The target is a protein containing a polymerase beta nucleotidyltransferase domain, from the Terrabacteria group. Its site combines a helix rich in aromatic and charged residues with a neighbouring strand and loop. The binder is a nanobody, numbered sequentially rather than by an antibody scheme. All structures and outcomes here were computed, not measured.

Target sequence: MKYNLPDRILREIVSFAKEHSITKIILFGSRARGMNTERSDIDIAVYGGDFDGFYWDVKEKTHSLLMFDIVQADVSISDELKEEIEKDGVVIYEKA

Starting nanobody: QVQLVESGGGLVQAGGSLRLSCTASGRGFIISSIAWFRQAPGKERDRVSAIIWSGGSAWYHDSVKGRFTISRDNAKNTVYLQMNSLKPEDTAVYYCAALVFFPSRPGRGQMYWGQGTQVTVSS

Modelled complex:
């Protein structure tokens, strides 16, 4: 099923991901479940690459008033968060 | 809470040097990286340099490579930006920013900003 993420924001995230050699991004939370409002946070799990550089670009350069919750998922995270990402997560970017 | 305090800005002639400092204070956080950003009037804020706290790996924007050097003092939670061969185009408010993690929220990064320090390079 398609996820609820504005196309412009997706394109910006993908552009930053490529610039920082990110290997995978998974959308999770209410937007991945299709249960979001227009003002819901954008929850993404980020794997590989230069996480810090990607984080700063997303937080400072995206053309969005929405809040991003950005998780470095290839380090230690809680079991609850792992399960949420695995259960409901939607891959929005994966390096070929 | 994390507080960042910049210092070392000022007025300098083209070709001159300045050293900026950024000290992080607070309790219960782990620094992932510290970056310097700059914003000139009417321009977007751009990342100038960053240092990964673990291991000290540094990144530089192409416009400053070879002129600026970022370094850290782990014991003082302080980052320095040595700015050499300054140009009028380097004139901006310089901000430090820290990406940190709190043990209670593993994997969830938080970003903190300093208030900024003015750097003015005269021709």
């Amino acid at each position: 099923m398609k996820y609820n993420l504005p196309d412009r924001i997706l394109r910006e995230i993908v552009s930053f991901a490529k610039e920082h050699s990110i290997t995978k991004i998974i959308l999770f939370g209410s937007r991945a479940r299709g249960m979001n409002t227009e003002r819901s946070d954008i929850d993404i799990a980020v794997y590989g690459g230069d996480f810090d550089g990607f984080y700063w670009d997303v937080k400072e350069k995206t053309h969005s008033l929405l809040m991003f919750d950005i998780v470095q998922a290839d380090v230690s995270i809680s079991d609850e968060l792992k399960e949420e990402i695995e259960k409901d997560g939607v891959v929005i970017y994966e390096k070929a | 809470q994390v507080q960042l305090v910049e210092s070392g800005g000022g007025l300098v002639q083209a070709g001159g040097s300045l050293r900026l400092s950024c000290t992080a204070s607070g309790r219960g956080f782990i620094i992932s990286s510290i970056a310097w950003f700059r914003q000139a009037p009417g321009k977007e804020r751009d990342r100038v340099s960053a240092i990964i706290w673990s291991g000290g790996s540094a990144w530089y924007h192409d416009s400053v490579k070879g002129r600026f050097t970022i370094s850290r003092d782990n014991a003082k939670n302080t980052v320095y930006l040595q700015m050499n061969s300054l140009k009028p185009e380097d004139t901006a408010v310089y901000y430090c920013a820290a990406l940190v993690f709190f043990p209670s929220r593993p994997g969830r990064g938080q970003m903190y900003w300093g208030q900024g320090t003015q750097v003015t390079v005269s021709s």

In the starting model, the binder's Ser32 and Ser33 hydrogen-bonded to the target's Asp52. The nanobody's CDR3 loop lay across the helix and reached the strand, while its framework met the target's Trp56 and Glu60. This design was the first lead.

## Step 1: Gln110

Changing glutamine 110 to threonine in CDR3 gave a binder likely on par with the current lead. Both polar side chains only grazed the target's Tyr55, so little seemed at stake. The edit was not kept.

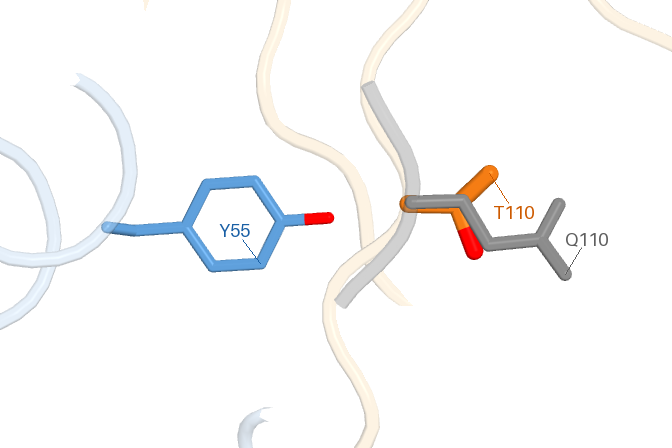
Glutamine 110 to threonine near the target's Tyr55, with the old side chain gray, the new one orange and target residues blue. Dashes in these pictures mark polar contacts in a single prediction; the text counts only contacts that most of the models share.

## Step 2: Leu99, Gly107 and Gly109

After three CDR3 edits, leucine 99 to arginine, glycine 107 to phenylalanine and glycine 109 to proline, the binder was predicted to hold on far more loosely than the current lead. No reliable pose emerged. Leu99 had packed against the target's Phe51, Asp52, Tyr55 and Trp56, while the glycine backbones had hydrogen-bonded to its Gln72 and Tyr55, respectively. Added charge, bulk or backbone rigidity could each have been responsible. All three were dropped.

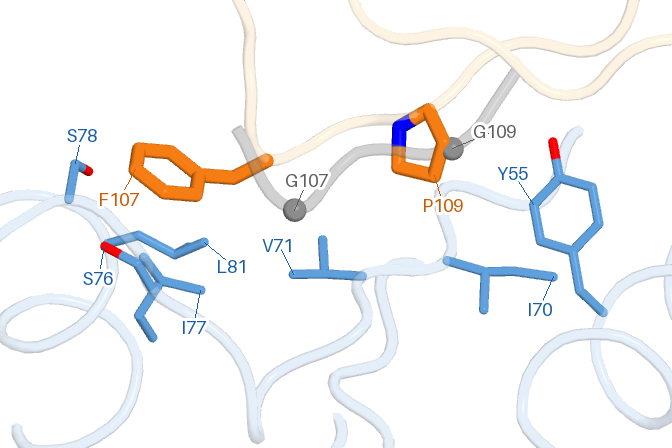
Glycine 107 to phenylalanine and glycine 109 to proline, with target residues including Tyr55, Ile70 and Val71.

## Step 3: Ser33

Predicted binding after serine 33 to glycine was sharply reduced, leaving the lead unchanged. This CDR1 serine had both packed against and hydrogen-bonded to the target's Asp52. Glycine has no side chain for either job, which may explain why the variant could not be placed with confidence.

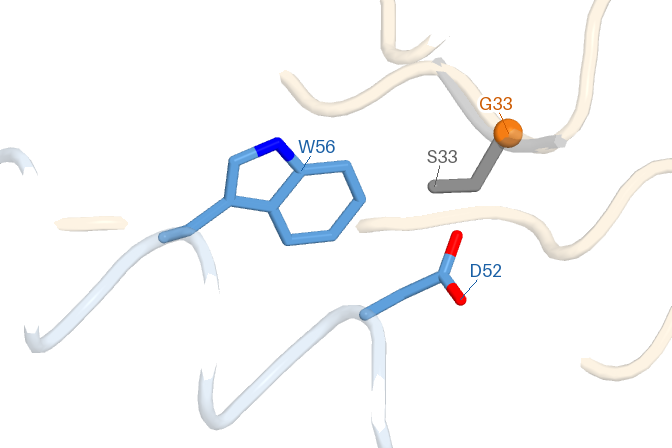
Serine 33 to glycine, overlaid on the earlier pose beside the target's Asp52 and Trp56.

## Step 4: Leu99

Modelled binding after leucine 99 to phenylalanine was far worse than the current lead's, and the pose became uncertain. Leucine had nestled among the target's Phe51, Asp52, Tyr55 and Trp56. Phenylalanine is also hydrophobic, but its larger, flat ring probably suited that space poorly. Leucine stayed.

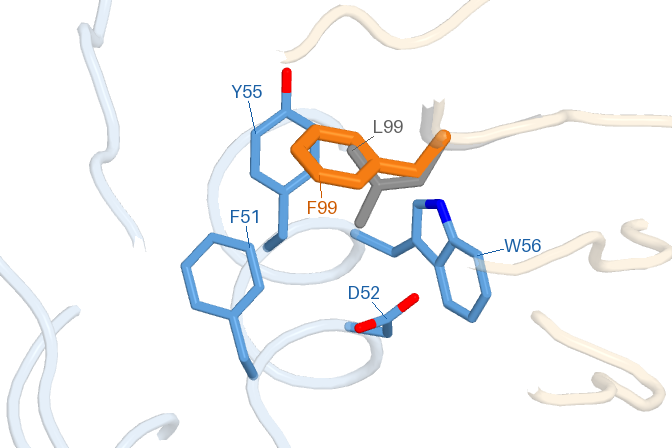
Leucine 99 to phenylalanine, overlaid on the earlier pose with the target's Phe51, Asp52, Tyr55 and Trp56.

## Step 5: Ile52

With isoleucine 52 to serine in CDR2, predicted affinity stayed about level with the current lead. Isoleucine had rested against the target's Asp52, whereas serine made no lasting contact. A greasy side chain against a carboxylate was probably worth little. The edit was not kept.

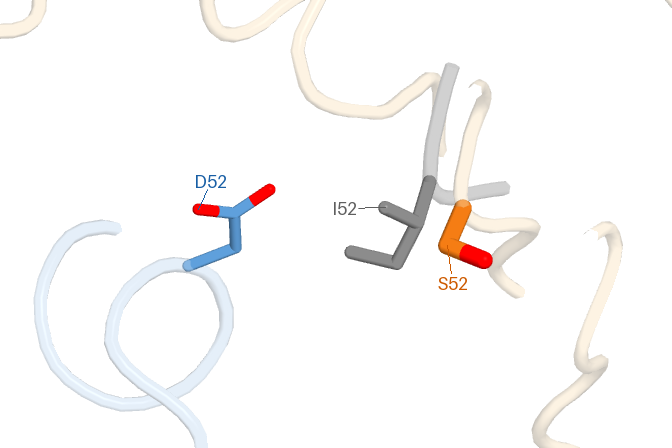
Isoleucine 52 to serine beside the target's Asp52.

## Step 6: Ser33

Changing serine 33 to asparagine gave what was likely a much poorer binder, with no dependable pose. Asparagine can donate hydrogen bonds, but its longer side chain may not have fitted where serine met the target's Asp52. It was discarded.

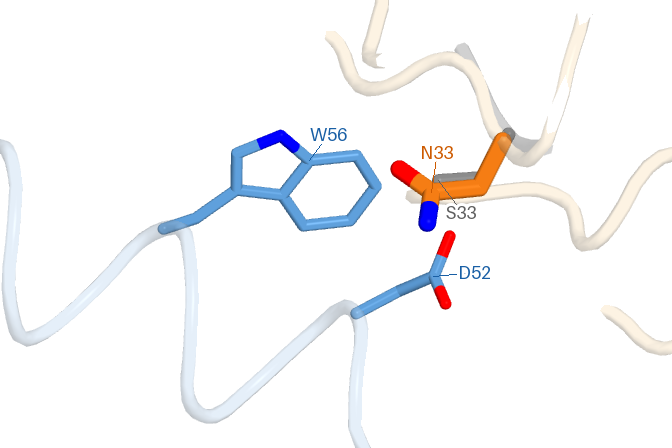
Serine 33 to asparagine, overlaid on the earlier pose near the target's Asp52 and Trp56.

## Step 7: Ser33

After serine 33 to aspartate, the binder was expected to hold on far more loosely than the current lead. Its pose was unresolved, and serine stayed. Aspartate would put a negative charge beside the target's Asp52, though the glycine and asparagine results suggested that size mattered too.

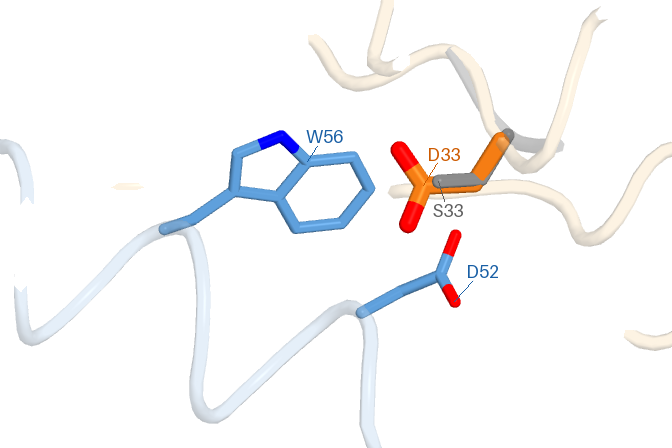
Serine 33 to aspartate, overlaid on the earlier pose near the target's Asp52 and Trp56.

## Step 8: Pro103

Predicted binding after proline 103 to tyrosine improved, and this variant became the current lead. Neither CDR3 residue touched the target consistently, but contacts shifted elsewhere. The binder's Arg47 gained a salt bridge to the target's Asp57, Phe101 packed against its Gln72, and Gly109 formed a backbone hydrogen bond with its Ile70. The binder's Arg108 lost its packing on the target's Val71. Removing proline's constraint may have let the loop settle differently.

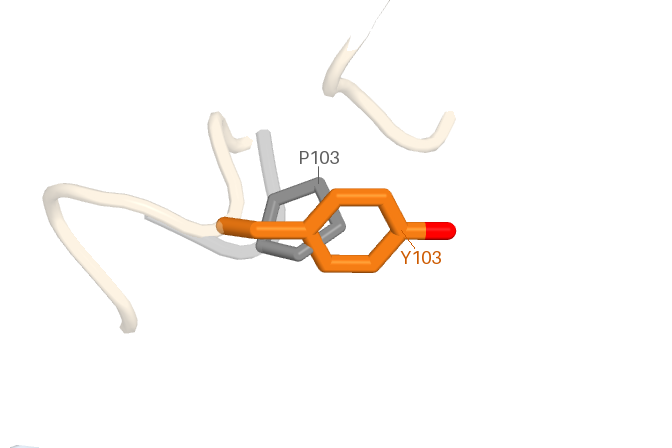
Proline 103 to tyrosine, with no target residue close enough to draw.

## Step 9: Ala97

Modelled binding after alanine 97 to phenylalanine was far worse than the current lead's. Alanine's methyl group, at the base of CDR3, had sat against the target's Trp56. A whole ring probably crowded that spot, and no convincing pose remained. Alanine was retained.

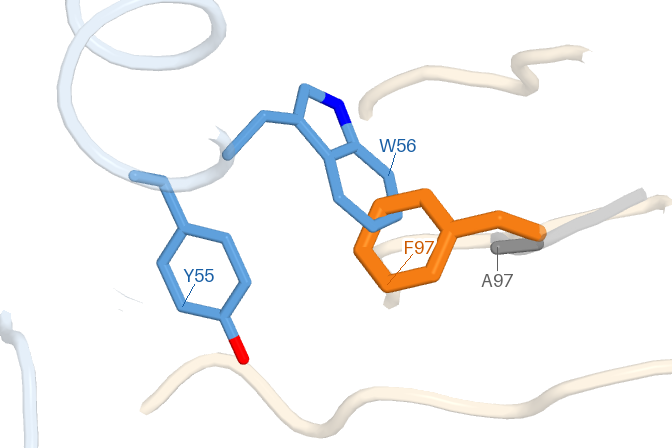
Alanine 97 to phenylalanine, overlaid on the earlier pose by the target's Tyr55 and Trp56.

## Step 10: Ile52

Tried on the new lead, isoleucine 52 to serine left predicted affinity about level. Packing against the target's Asp52 again disappeared without replacement, at little apparent cost. The lead did not change.

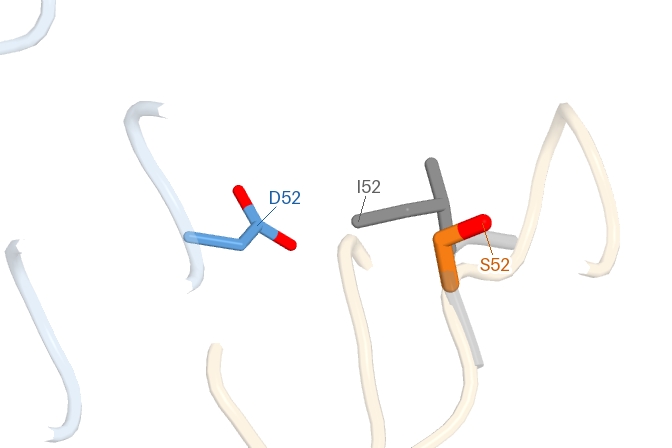
Isoleucine 52 to serine next to the target's Asp52.

## Step 11: Ile30, Ile52 and Phe102

Together, isoleucine 30 to threonine, isoleucine 52 to serine and phenylalanine 102 to leucine gave a likely better binder, and all three entered the current lead. Positions 30 in CDR1 and 102 in CDR3 had no stable target contact before or after, and position 52 lost its packing on the target's Asp52. These contacts did not explain the gain, and no single edit could be credited.

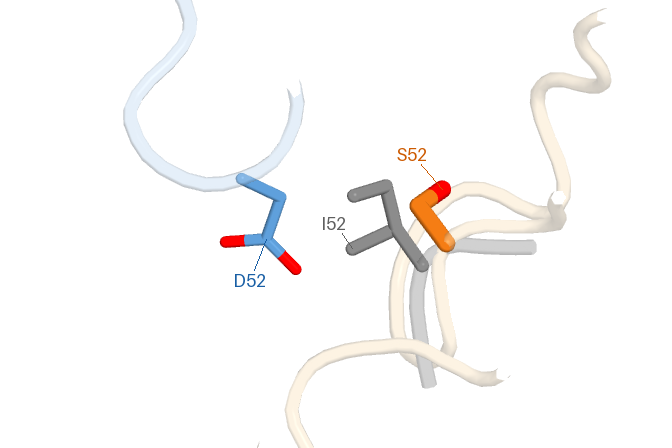
Isoleucine 52 to serine, with the target's Asp52.

## Step 12: Gln110

After glutamine 110 to threonine, the binder was predicted to hold on about as tightly as the current lead. As before, either residue merely brushed the target's Tyr55. Glutamine stayed.

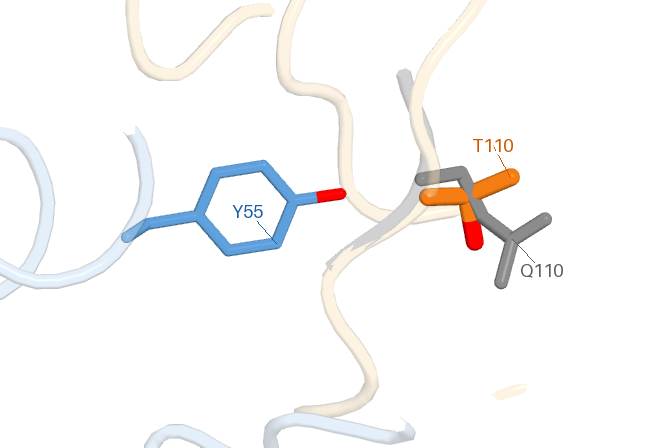
Glutamine 110 to threonine alongside the target's Tyr55.

## Step 13: Gly55

Predicted binding after glycine 55 to serine in CDR2 was essentially unchanged. Neither residue engaged the target steadily. The binder's Ser33 exchanged its hydrogen bond to the target's Asp52 for packing against Trp56, apparently an even trade. The edit was set aside.

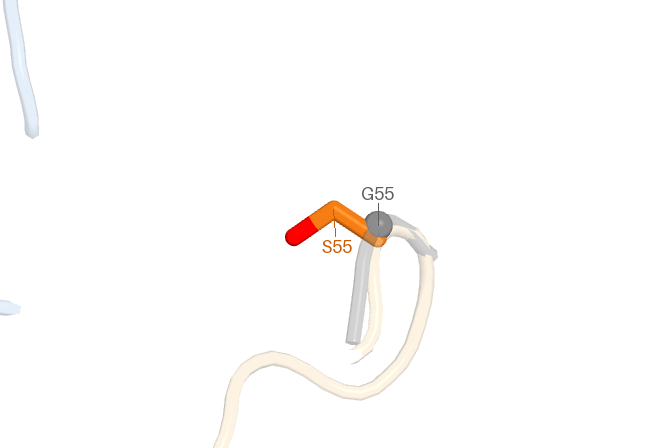
Glycine 55 to serine, with no target residue near enough to show.

## Step 14: Arg108

Modelled binding after arginine 108 to tryptophan was better, making this the current lead. In CDR3, arginine had formed a salt bridge with the target's Asp69 and packed on its Leu81. Tryptophan gave up the bridge but covered the target's Phe28, Asp69, Val71 and Leu81, suggesting that this largely hydrophobic patch preferred a broad ring to a charge.

Elsewhere, the binder's Ser52 took over from Ser33 in hydrogen-bonding to the target's Asp52, and Ser33 gained packing against the target's Trp56.

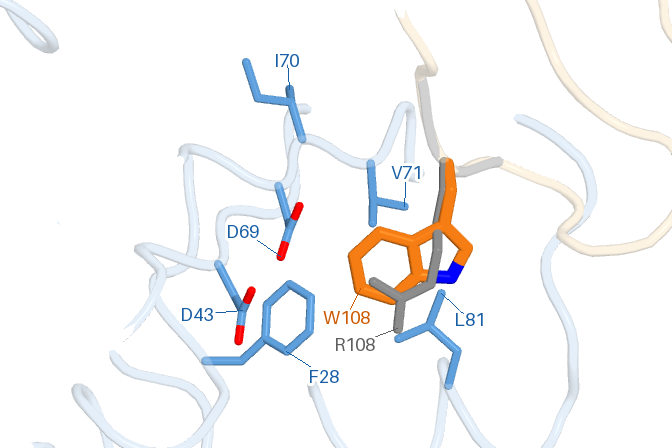
Arginine 108 to tryptophan among target residues including Phe28, Asp69, Val71 and Leu81.

## Step 15: Pro106

With proline 106 to phenylalanine, predicted affinity sank far below the current lead. The CDR3 proline had skimmed the target's Ser76, Ile77 and Leu81. Phenylalanine packed on Ser76, but the binder's Ser33 lost its packing on the target's Trp56, and Ser52 its hydrogen bond to Asp52. A reshaped loop may have shifted the whole binder. Proline stayed.

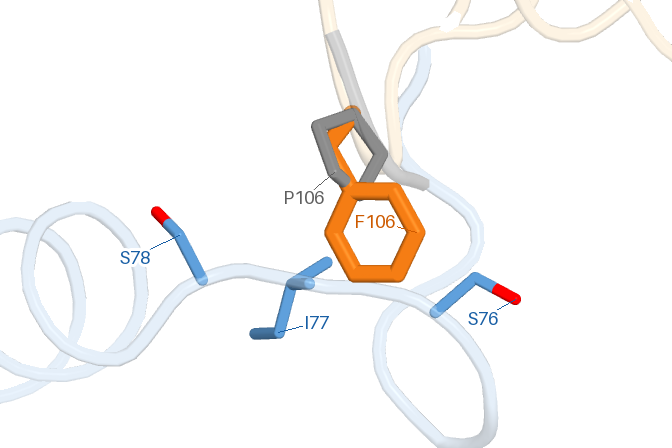
Proline 106 to phenylalanine by the target's Ser76, Ile77 and Ser78.

## Step 16: Leu99

Changing leucine 99 to threonine gave a likely much poorer binder with no trustworthy pose, and it was dropped. Smaller and more polar, threonine probably could not fill the space among the target's Phe51, Asp52, Tyr55 and Trp56. Taken with the phenylalanine result, this pointed to a need for leucine's particular shape.

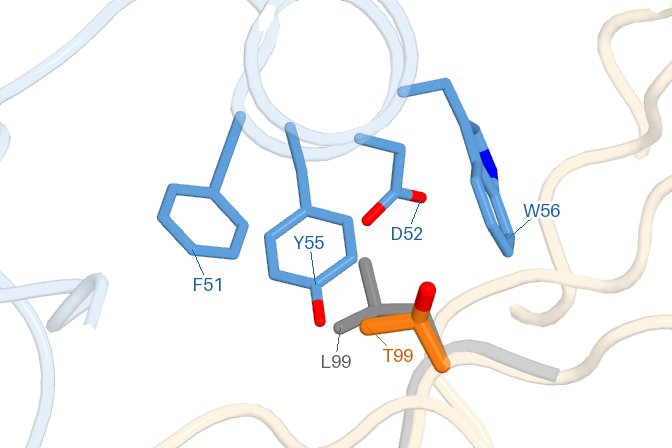
Leucine 99 to threonine, overlaid on the earlier pose with the target's Phe51, Asp52, Tyr55 and Trp56.

## Step 17: Gly109

After glycine 109 to phenylalanine, the binder was expected to hold on far more loosely, and its placement was uncertain. Glycine had made a backbone hydrogen bond with the target's Ile70. That close approach probably required glycine's small size or flexibility. The lead was unchanged.

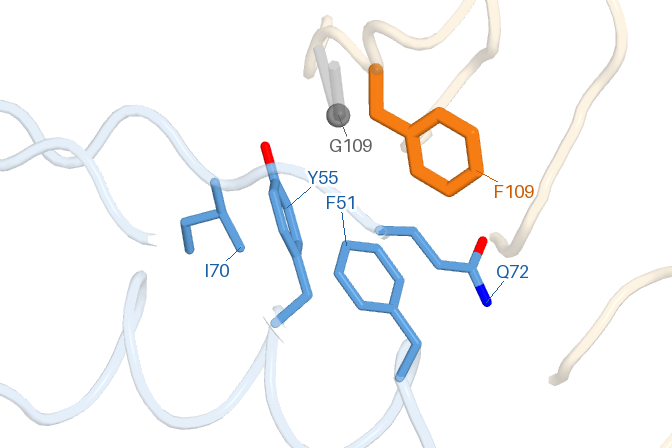
Glycine 109 to phenylalanine, overlaid on the earlier pose near the target's Phe51, Tyr55, Ile70 and Gln72.

## Step 18: Ser33, Ser52 and Trp108

Predicted binding after serine 33 to asparagine, serine 52 to alanine and tryptophan 108 to tyrosine was sharply reduced, with no reliable pose. Ser33 had touched the target's Asp52 and hydrogen-bonded to its Trp56, Ser52 had hydrogen-bonded to its Asp52, and Trp108 had covered the patch around its Val71. Asparagine alone had been damaging earlier, so the loss of a hydroxyl at 52 and the smaller ring at 108 could not be judged. None was kept.

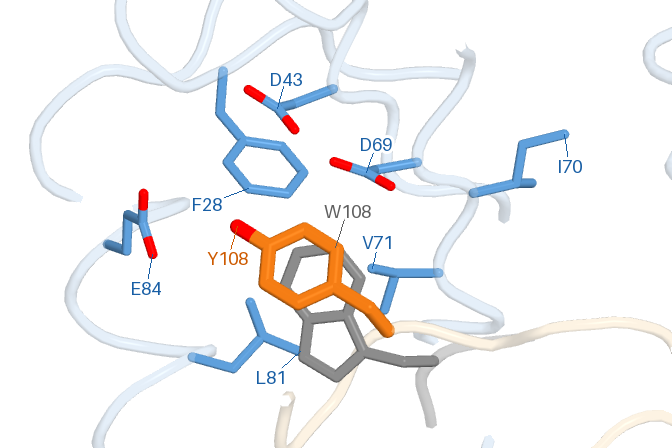
Tryptophan 108 to tyrosine among target residues including Phe28, Asp69, Val71 and Leu81.

## Step 19: Gly107

Modelled binding after glycine 107 to methionine was far worse than the current lead's. Methionine preserved the backbone hydrogen bond to the target's Gln72 and added packing on its Ser76, Ile77 and Ser78. However, the binder's Ser33 no longer packed on the target's Trp56, and Ser52 lost its bond to Asp52. Bulk at this edge may have tilted the binder. Glycine stayed.

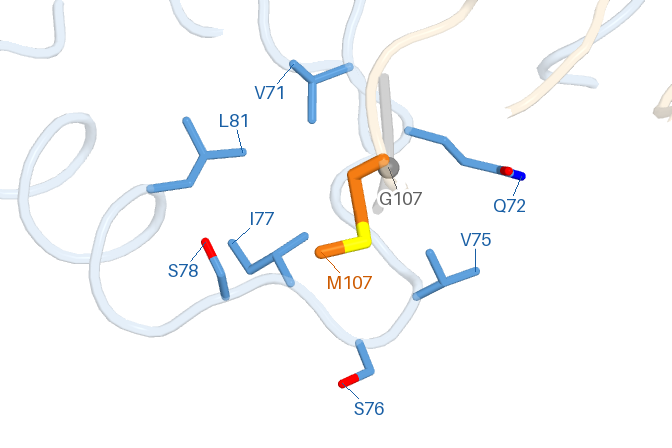
Glycine 107 to methionine, with target residues including Gln72, Ser76, Ile77 and Ser78.

## What the target wants

The best design came from step 14 and was predicted to bind far better than the start, with a confidently modelled interface. It carried isoleucine 30 to threonine, isoleucine 52 to serine, phenylalanine 102 to leucine, proline 103 to tyrosine and arginine 108 to tryptophan.

Final nanobody: QVQLVESGGGLVQAGGSLRLSCTASGRGFTISSIAWFRQAPGKERDRVSAISWSGGSAWYHDSVKGRFTISRDNAKNTVYLQMNSLKPEDTAVYYCAALVFLYSRPGWGQMYWGQGTQVTVSS

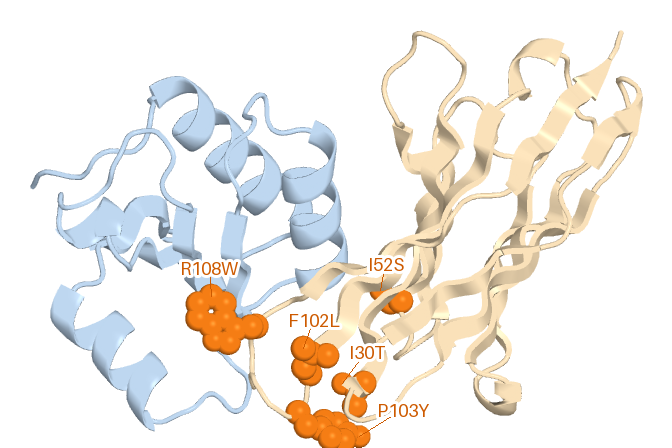
The final complex, with the target pale blue, the binder pale orange and side chains that differ from the start as orange spheres.

Against the target's helix, the predictions favor a close fit: leucine at binder position 99 among the aromatic rings, alanine at 97 against Trp56, and serine at 33. In the final model, the binder's Ser32 and Ser52 supplied hydrogen bonds to the target's Asp52, Phe37 and Met111 added hydrophobic packing, and Arg47 paired with the target's Asp57 and Glu60.

Along the target's strand, they favor glycines at binder positions 107 and 109 for backbone hydrogen bonding, flanking a tryptophan at 108 that covers the hydrophobic patch. Away from direct contact, they prefer tyrosine to proline at 103, and tolerate the small polar swaps tried at 55 and 110.

They argue against resizing the binder's side chains at 33, 97 and 99, and against bulk at 106, 107 or 109, even when it adds local contacts.